# Recognizing a greasy helix with polar edges

An exposed hydrophobic patch poses a double problem: a binder must cover its nonpolar side chains while satisfying the charges and backbone groups around them. On a phosphopantetheine-binding protein from an unclassified Nocardia, an antibody Fv faced such a patch, a helix bearing leucines and valines between polar loops. All structures and outcomes here were computed predictions, not measurements.

Target sequence: MTATTTKVASYITSSFARDLVGTELPGDADLHAMGIVNSLGLVRLVSWVGQEFDIPVAELDFTPDQFHTVDRIVEFIRIHTDRRP

Starting Fv: VH: DVQLQESGPSLVKPSQTLSLTCSVTGDSILSSMWSWIRKFPGNRLEYMGYVFLKSFKEYNPSLKSRISITRDTSKNQYYLDLNSVTTEDTATYYCANDFTGYWGQGTLVTVSA VL: DIVLTQSPATLSVTPGNSVSLSCRASQSIDDDLHWYQQKSHESPRLLIKAASTRHSGIPSRFSGSGSGTDFTLSINSVETEDFGMYFCQQLFTSPATFGGGTKLEIK

Computed backbone of the complex, before any changes:
Amino acid sequence: MTATTTKVASYITSSFARDLVGTELPGDADLHAMGIVNSLGLVRLVSWVGQEFDIPVAELDFTPDQFHTVDRIVEFIRIHTDRRP
Amino acid sequence: DVQLQESGPSLVKPSQTLSLTCSVTGDSILSSMWSWIRKFPGNRLEYMGYVFLKSFKEYNPSLKSRISITRDTSKNQYYLDLNSVTTEDTATYYCANDFTGYWGQGTLVTVSA
Amino acid sequence: DIVLTQSPATLSVTPGNSVSLSCRASQSIDDDLHWYQQKSHESPRLLIKAASTRHSGIPSRFSGSGSGTDFTLSINSVETEDFGMYFCQQLFTSPATFGGGTKLEIK
Repeated sequence: MTATTTKVASYITSSFARDLVGTELPGDADLHAMGIVNSLGLVRLVSWVGQEFDIPVAELDFTPDQFHTVDRIVEFIRIHTDRRP
Repeated sequence: DVQLQESGPSLVKPSQTLSLTCSVTGDSILSSMWSWIRKFPGNRLEYMGYVFLKSFKEYNPSLKSRISITRDTSKNQYYLDLNSVTTEDTATYYCANDFTGYWGQGTLVTVSA
Repeated sequence: DIVLTQSPATLSVTPGNSVSLSCRASQSIDDDLHWYQQKSHESPRLLIKAASTRHSGIPSRFSGSGSGTDFTLSINSVETEDFGMYFCQQLFTSPATFGGGTKLEIK
């Protein structure tokens, strides 16, 4: 488990699913389908990712489903932080 | 500073489409969460919907297929279209930035025959 | 929809005294509760974000507390410019909703 994966999973459990704090959130669990992160929760989650990882989300094309799992969020972060000048 | 200004007609006939413009200065409409909110006579507020970044938007289910929120990034404006209005749609309409809590001045729209 | 119930509907206070305004949510909204002030013929003004975070430029006499379902806006030593309507808002789940408001008026 990467430091990025741990940071993302911890933020999600502490912000949206406090009853899961201290348990491992499966990286492929669909956060939206499970009701953990609703549509306004996705707004907050995207905003947090942009700020925490210094990603210019306002300039990017992406869809809400790219934030439906920890694995997809981590991949989004990896793509937009790799090979930065 | 972020500023928002609503513009559009003050009188609309029943069954027509209410169309309003929000002009934004001081921030990009692609960089935050931008909404339309209305205040009915009697001080009841209703959140109508929002756009967020490039791909996120959501409408209040109470307005369903009657509402559309669109934007023109070259003009830094976003728009409200509310179809098939009735006198119950008479309200003061505000555009707002949900992250900063700044609202426009508000524009009263009366729906009357 | 999440219902926000504000009480009292009207609160009369002499300037200099302190007051508390209540907002109760029909289900938990964690701390995603925001307080607005609206004076006659003005647009709403954000006072408190996320239950307790005072918005930039808001006097320290305004404070917010609570989480879950019960939230309070406190105004210490009410000033004459504080009279008007106060609304709570949740942005926790769609559709976002507002409370019915509390009118703060001079006693």

Binder residues are marked HC (heavy chain) or LC (light chain), and unmarked residues belong to the target. Numbering is sequential along each chain.

In the starting model, HC Y50, HC F52, HC F56 and HC F99 together covered L40, V43, V46, F62 and P64. At the edge, HC E58 hydrogen-bonded to S39, and LC D32 formed a salt bridge with R44.

## The rim and the helix face

Trial 1 combined HC K54L + LC D30E + LC L91M. The lysine had touched L60 and hydrogen-bonded to the E59 backbone, the aspartate had grazed S15, and the leucine's backbone had bonded to R44. The predicted effect on binding was strongly unfavorable. No reliable pose emerged, leaving the cause unresolved.

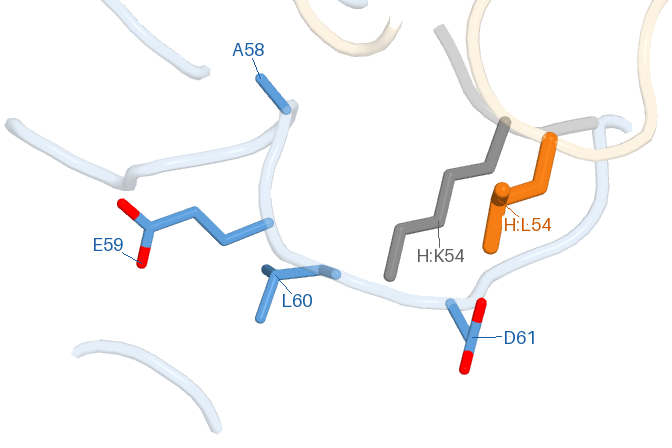
HC K54L laid onto the earlier pose, with the old side chain gray, the new one orange and target residues A58 to D61 blue. Each close-up shows one of several predicted models, with close polar atoms joined by dashes; the description keeps to bonds found in a majority of the models.

Trial 2 made LC L91I alone, at the residue whose backbone bonded to R44. Engagement with the target was predicted to fade. Isoleucine only brushed L40 and R44, and the hydrogen bond disappeared, although HC F56 gained contact with L42. Branching nearer the backbone may have shifted the loop.

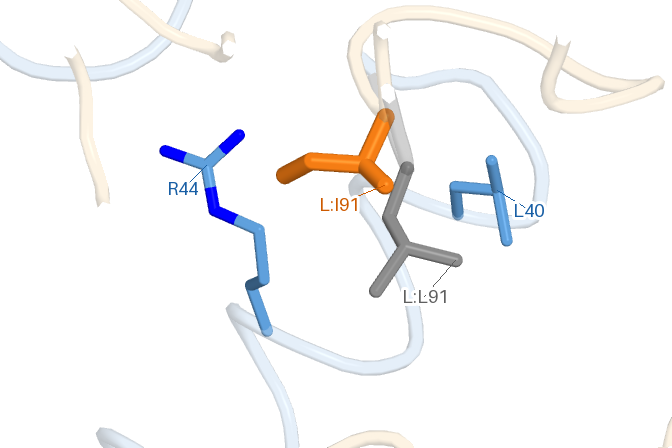
LC L91I beside L40 and R44.

Trial 3, HC F52V, replaced a ring that lay against V43 and V46. Next to the best design so far, still the starting Fv, the variant was predicted to bind far worse. Its placement was uncertain, but valine was probably too short to cover the same surface.

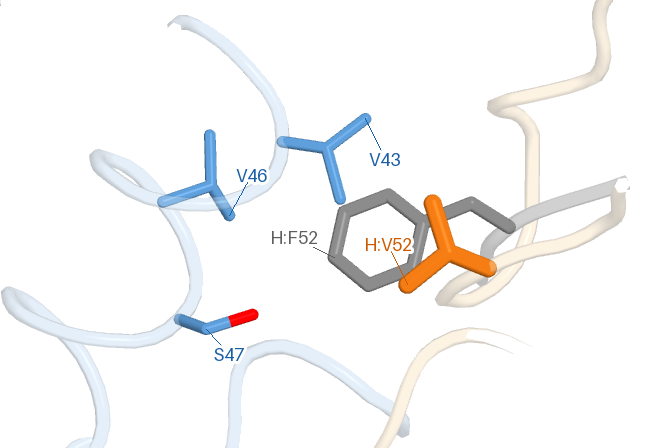
HC F52V with V43, V46 and S47.

Trial 4 paired HC S31E + HC F56D. The serine had skimmed A58, while the phenylalanine had covered V46, F62 and P64. The computed effect was strongly unfavorable, and no dependable pose resulted. Burying a carboxylate among nonpolar groups is costly, a plausible explanation that this pair did not isolate.

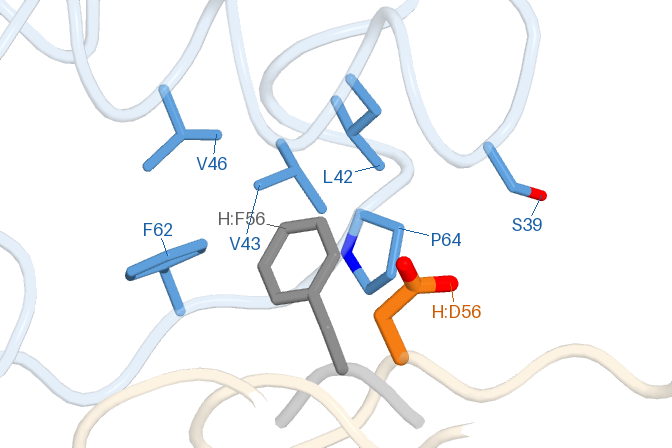
HC F56D with V46, F62 and P64.

Trial 5, LC T93D, changed a threonine hydrogen-bonded to N38. Modelled engagement intensified. Aspartate kept that bond and also packed against N38, perhaps because a carboxylate is a good acceptor for the asparagine amide. The substitution was carried forward.

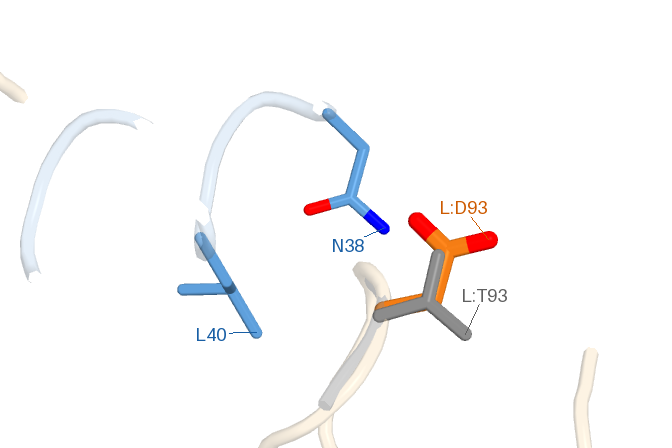
LC T93D beside N38 and L40.

## The hydrophobic patch and its neighbours

Trial 6 introduced HC F56D + LC D32G + LC D93G. The ring had covered V46, F62 and P64, and the aspartates had held R44 and N38, respectively. Compared with the best design so far, predicted binding was far worse. No trustworthy pose was found, possibly because nonpolar and polar anchors were removed together.

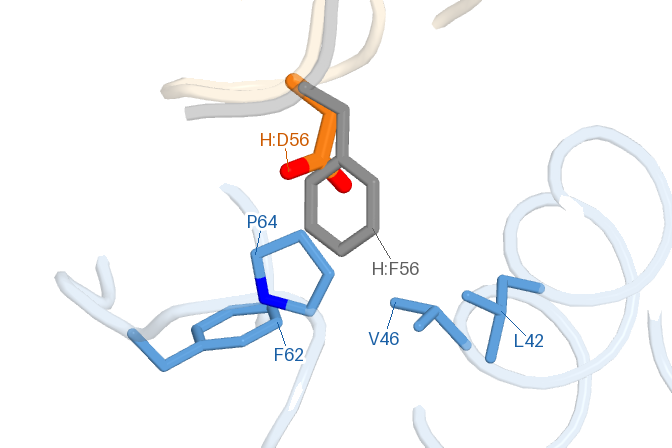
HC F56D laid onto the earlier pose, near L42, V46, F62 and P64.

Trial 7 made HC L53V + HC S55P + HC F99T. The leucine had touched V57 and A58, the serine had bonded to the F62 backbone, and the phenylalanine had met V43. The expected effect was strongly unfavorable, with no settled pose. Proline lacks a hydrogen-bond donor and constrains a loop, but the shortened side chains could also have been responsible.

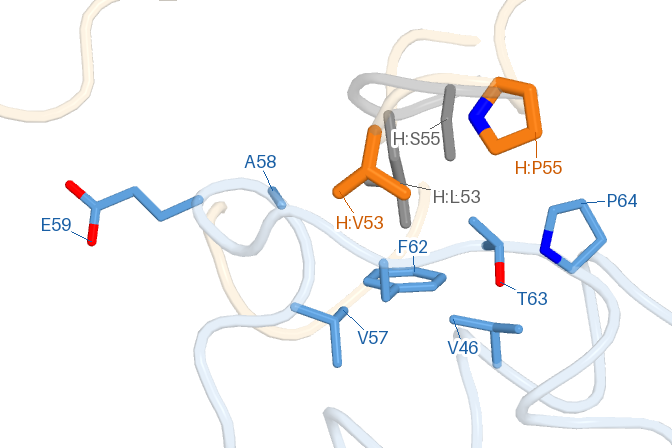
HC L53V + HC S55P with V57, A58 and F62.

Trial 8, HC F99W, enlarged a ring resting on V43. Engagement was predicted to remain about steady. Tryptophan lay against S47 instead, and HC L53 reached F62, suggesting a roughly even exchange of contacts. The substitution was not kept.

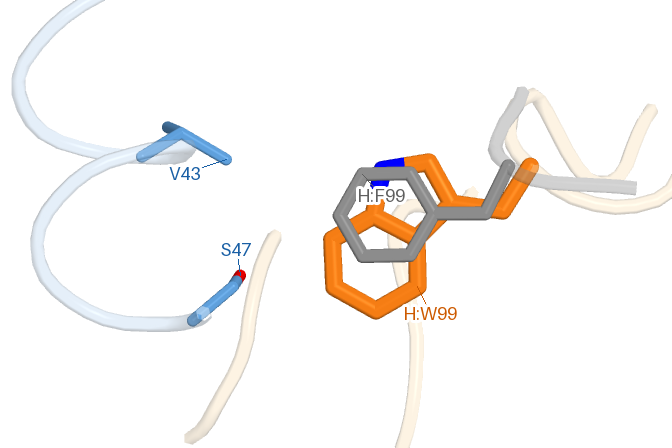
HC F99W beside V43 and S47.

Trial 9 joined HC F56M + LC S94R, replacing the ring over V46, F62 and P64 and a serine against L40. This variant was predicted to bind far worse than the best design so far, and it could not be placed reliably. Flexible methionine may have filled the patch poorly, or arginine may have crowded L40.

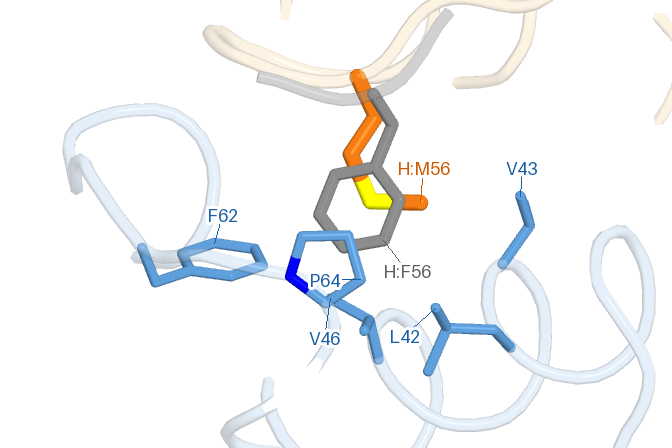
HC F56M with V46, F62 and P64.

Trial 10 combined HC F52Y + HC K54R + LC F92Y. HC F52 had covered V43 and V46, HC K54 had touched E59 and bonded to its backbone, and the LC F92 backbone had bonded to N38. The computed effect was favorable, and all three were carried forward.

HC Y52 kept the valine contacts and added a hydrogen bond to the S47 backbone. HC R54 bonded to the L60 backbone and lay against D61, while the LC Y92 backbone bonded to R44. HC L53 gained F62, and LC D93 lost its packing on N38. Adding polar reach while preserving rings and charge may have helped, though no substitution could be credited alone.

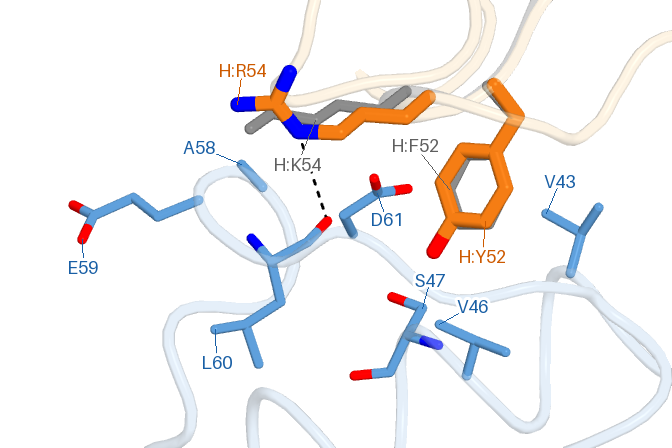
HC F52Y + HC K54R with V43, V46, S47, L60 and D61.

## Around F62 and N38

Trial 11 made HC F56L + LC S52T + LC L91M. The ring had covered V46, F62 and P64, the serine had no lasting contact, and the leucine's backbone had bonded to R44. Modelled engagement faded sharply. HC L56 touched L42, F62 and P64, LC M91 met L40, and LC T52 still made no steady contact. HC R54 left L60 and D61 for E59. Uncovering V46 and losing hydrogen bonds to L60 and R44 may each have contributed.

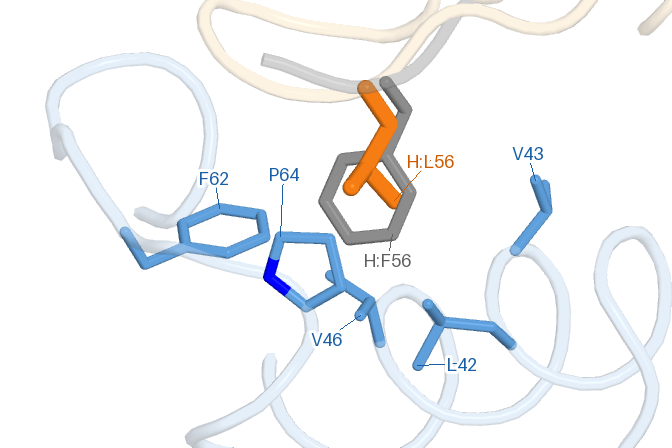
HC F56L with L42, V46, F62 and P64.

Trial 12 made HC F56L alone, replacing the same ring over V46, F62 and P64. Against the best design so far, predicted binding was far worse. Leucine again traded V46 for L42, and HC R54 lost its bond to L60. New contacts elsewhere, including an HC Y52 bond to the V43 backbone, apparently did not compensate. In this loop, leucine seemed unable to stand in for the ring.

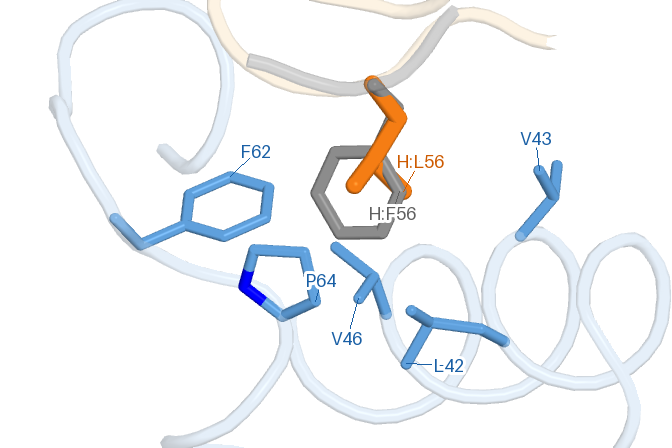
HC F56L near L42, V43, V46 and F62.

Trial 13 paired HC S31Y + LC Y92D. The serine had grazed A58, and the tyrosine's backbone had bonded to R44. The predicted effect was strongly unfavorable. HC Y31 rested on A58, the LC D92 backbone bonded to N38, and LC D93 regained its packing there, while LC S94 lost L40. These contacts did not readily explain so large a drop, though placing another carboxylate beside LC D93 may have disturbed the loop.

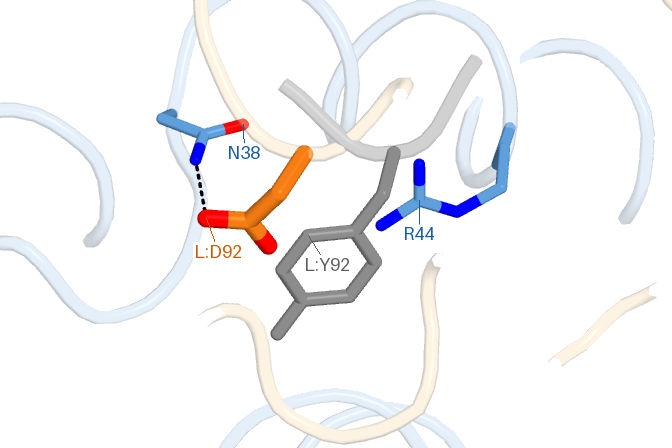
LC Y92D with N38 and R44.

Trial 14 introduced HC F56V + LC D30Y + LC Y92S. The old residues had, respectively, covered the patch of V46, F62 and P64, brushed S15, and bonded through the backbone to R44. Engagement was expected to fade greatly, and no credible pose appeared. Exchanging interface rings for small side chains was a possible cause, but the effects could not be separated.

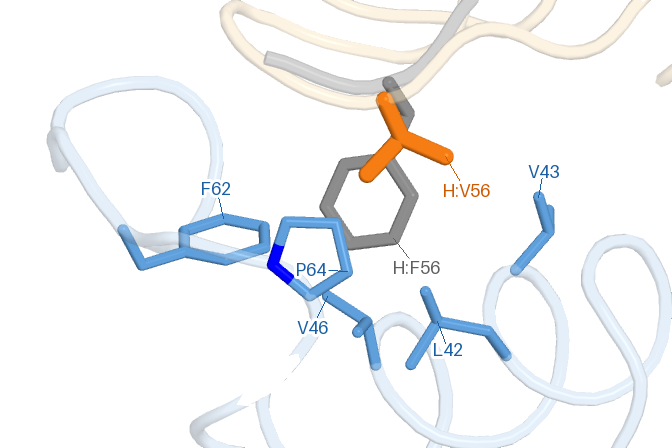
HC F56V with V46, F62 and P64.

## The heavy-chain loops between V43 and E59

Trial 15 combined HC L53G + HC F56L. The leucine had lain against V57, A58 and F62, and the ring against V46, F62 and P64. Next to the best design so far, the variant was predicted to bind better, and both substitutions were kept.

HC G53 only grazed A58, but HC L56 now covered V43, V46 and F62. HC L30 gained A58 and E59, and HC M33 gained V43. In exchange, HC Y52 lost V46 and its bond to S47, and HC R54 lost its bond to L60. Since HC F56L alone had fared badly, its effect depended on its neighbour. Glycine may have given the loop room or flexibility to reseat the leucine, although HC L53G was never tried alone.

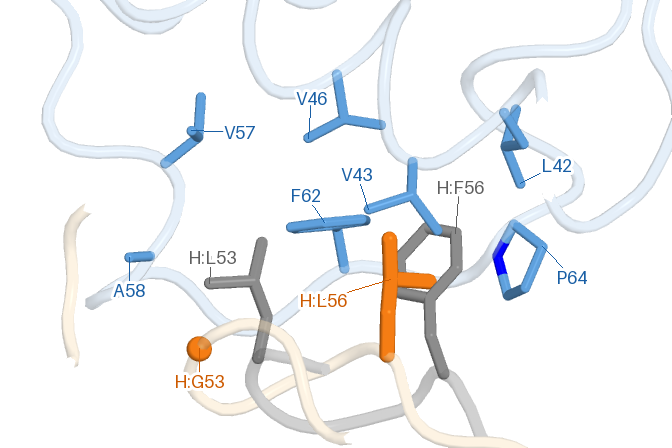
HC L53G + HC F56L with V43, V46, A58 and F62.

Trial 16 made HC Y52R + HC F99L. The tyrosine had touched V43, S47 and V57, and the phenylalanine V43, R44 and S47. The computed effect was strongly unfavorable, leaving the pose uncertain. Stripping these rings from V43 while bringing a charge near it probably suited the nonpolar surface poorly.

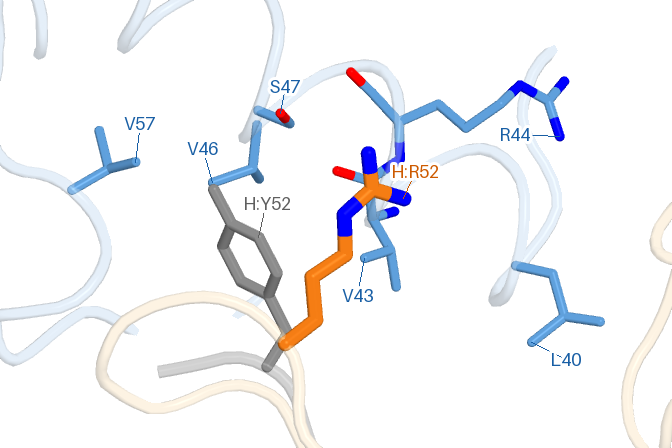
HC Y52R laid onto the earlier pose, near V43, S47 and V57.

Trial 17 paired HC L30S + HC F99I. The leucine had rested on A58 and E59, and the ring on V43, R44 and S47. Predicted engagement faded. Serine scarcely reached A58 and E59, isoleucine made no lasting contact, and HC M33 lost V43. LC Y92 exchanged its contacts with N38 for a backbone hydrogen bond. Reduced packing at either substituted position could have explained the decline.

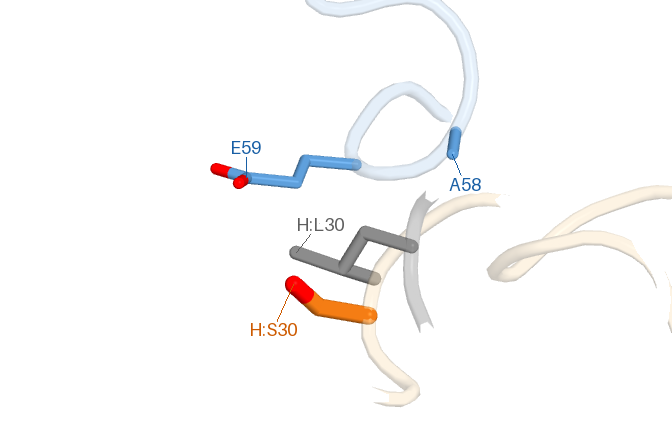
HC L30S beside A58 and E59.

## The whole interface

The best design overall came from trial 15 and was predicted, with a confidently modelled interface, to bind far better than the start. It carried HC F52Y + HC L53G + HC K54R + HC F56L + LC F92Y + LC T93D.

Final Fv: VH: DVQLQESGPSLVKPSQTLSLTCSVTGDSILSSMWSWIRKFPGNRLEYMGYVYGRSLKEYNPSLKSRISITRDTSKNQYYLDLNSVTTEDTATYYCANDFTGYWGQGTLVTVSA VL: DIVLTQSPATLSVTPGNSVSLSCRASQSIDDDLHWYQQKSHESPRLLIKAASTRHSGIPSRFSGSGSGTDFTLSINSVETEDFGMYFCQQLYDSPATFGGGTKLEIK

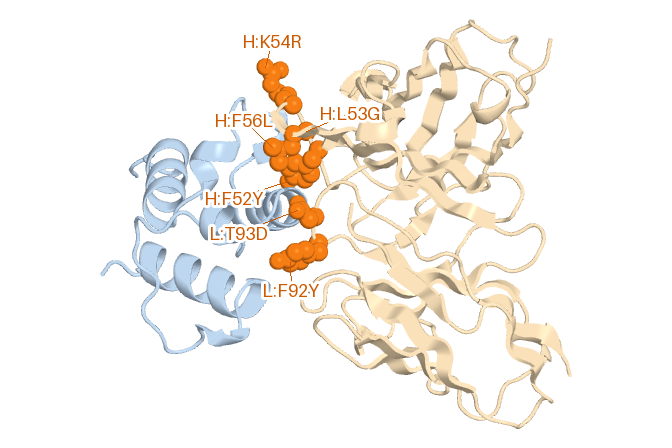
The final complex, with the target pale blue, the binder pale orange and side chains that differ from the start as orange spheres.

The predictions favored an uncharged cover over L40, V43, V46 and F62, built from aromatic rings at HC 50, HC 52 and HC 99 and a hydrophobic side chain at HC 56. Leucine served at HC 56 only alongside glycine at HC 53; otherwise phenylalanine was preferred. HC L30, HC M33, LC L91 and the small LC S94 extended the packing.

Around that cover, the models favored complementary polar groups: HC R54 for D61 and the nearby backbone, HC S55 for the L60 and F62 backbone, and LC Y92, LC D93 and HC E58 for N38 and S39. LC D31 and LC D32 paired with R18 and R44, though neither was tested alone.

The predictions argued against valine at HC 52 and isoleucine at LC 91. Less directly, through combined substitutions, they also disfavored charges at HC 52 or HC 56 and the loss of the rings at HC 99 or LC 92.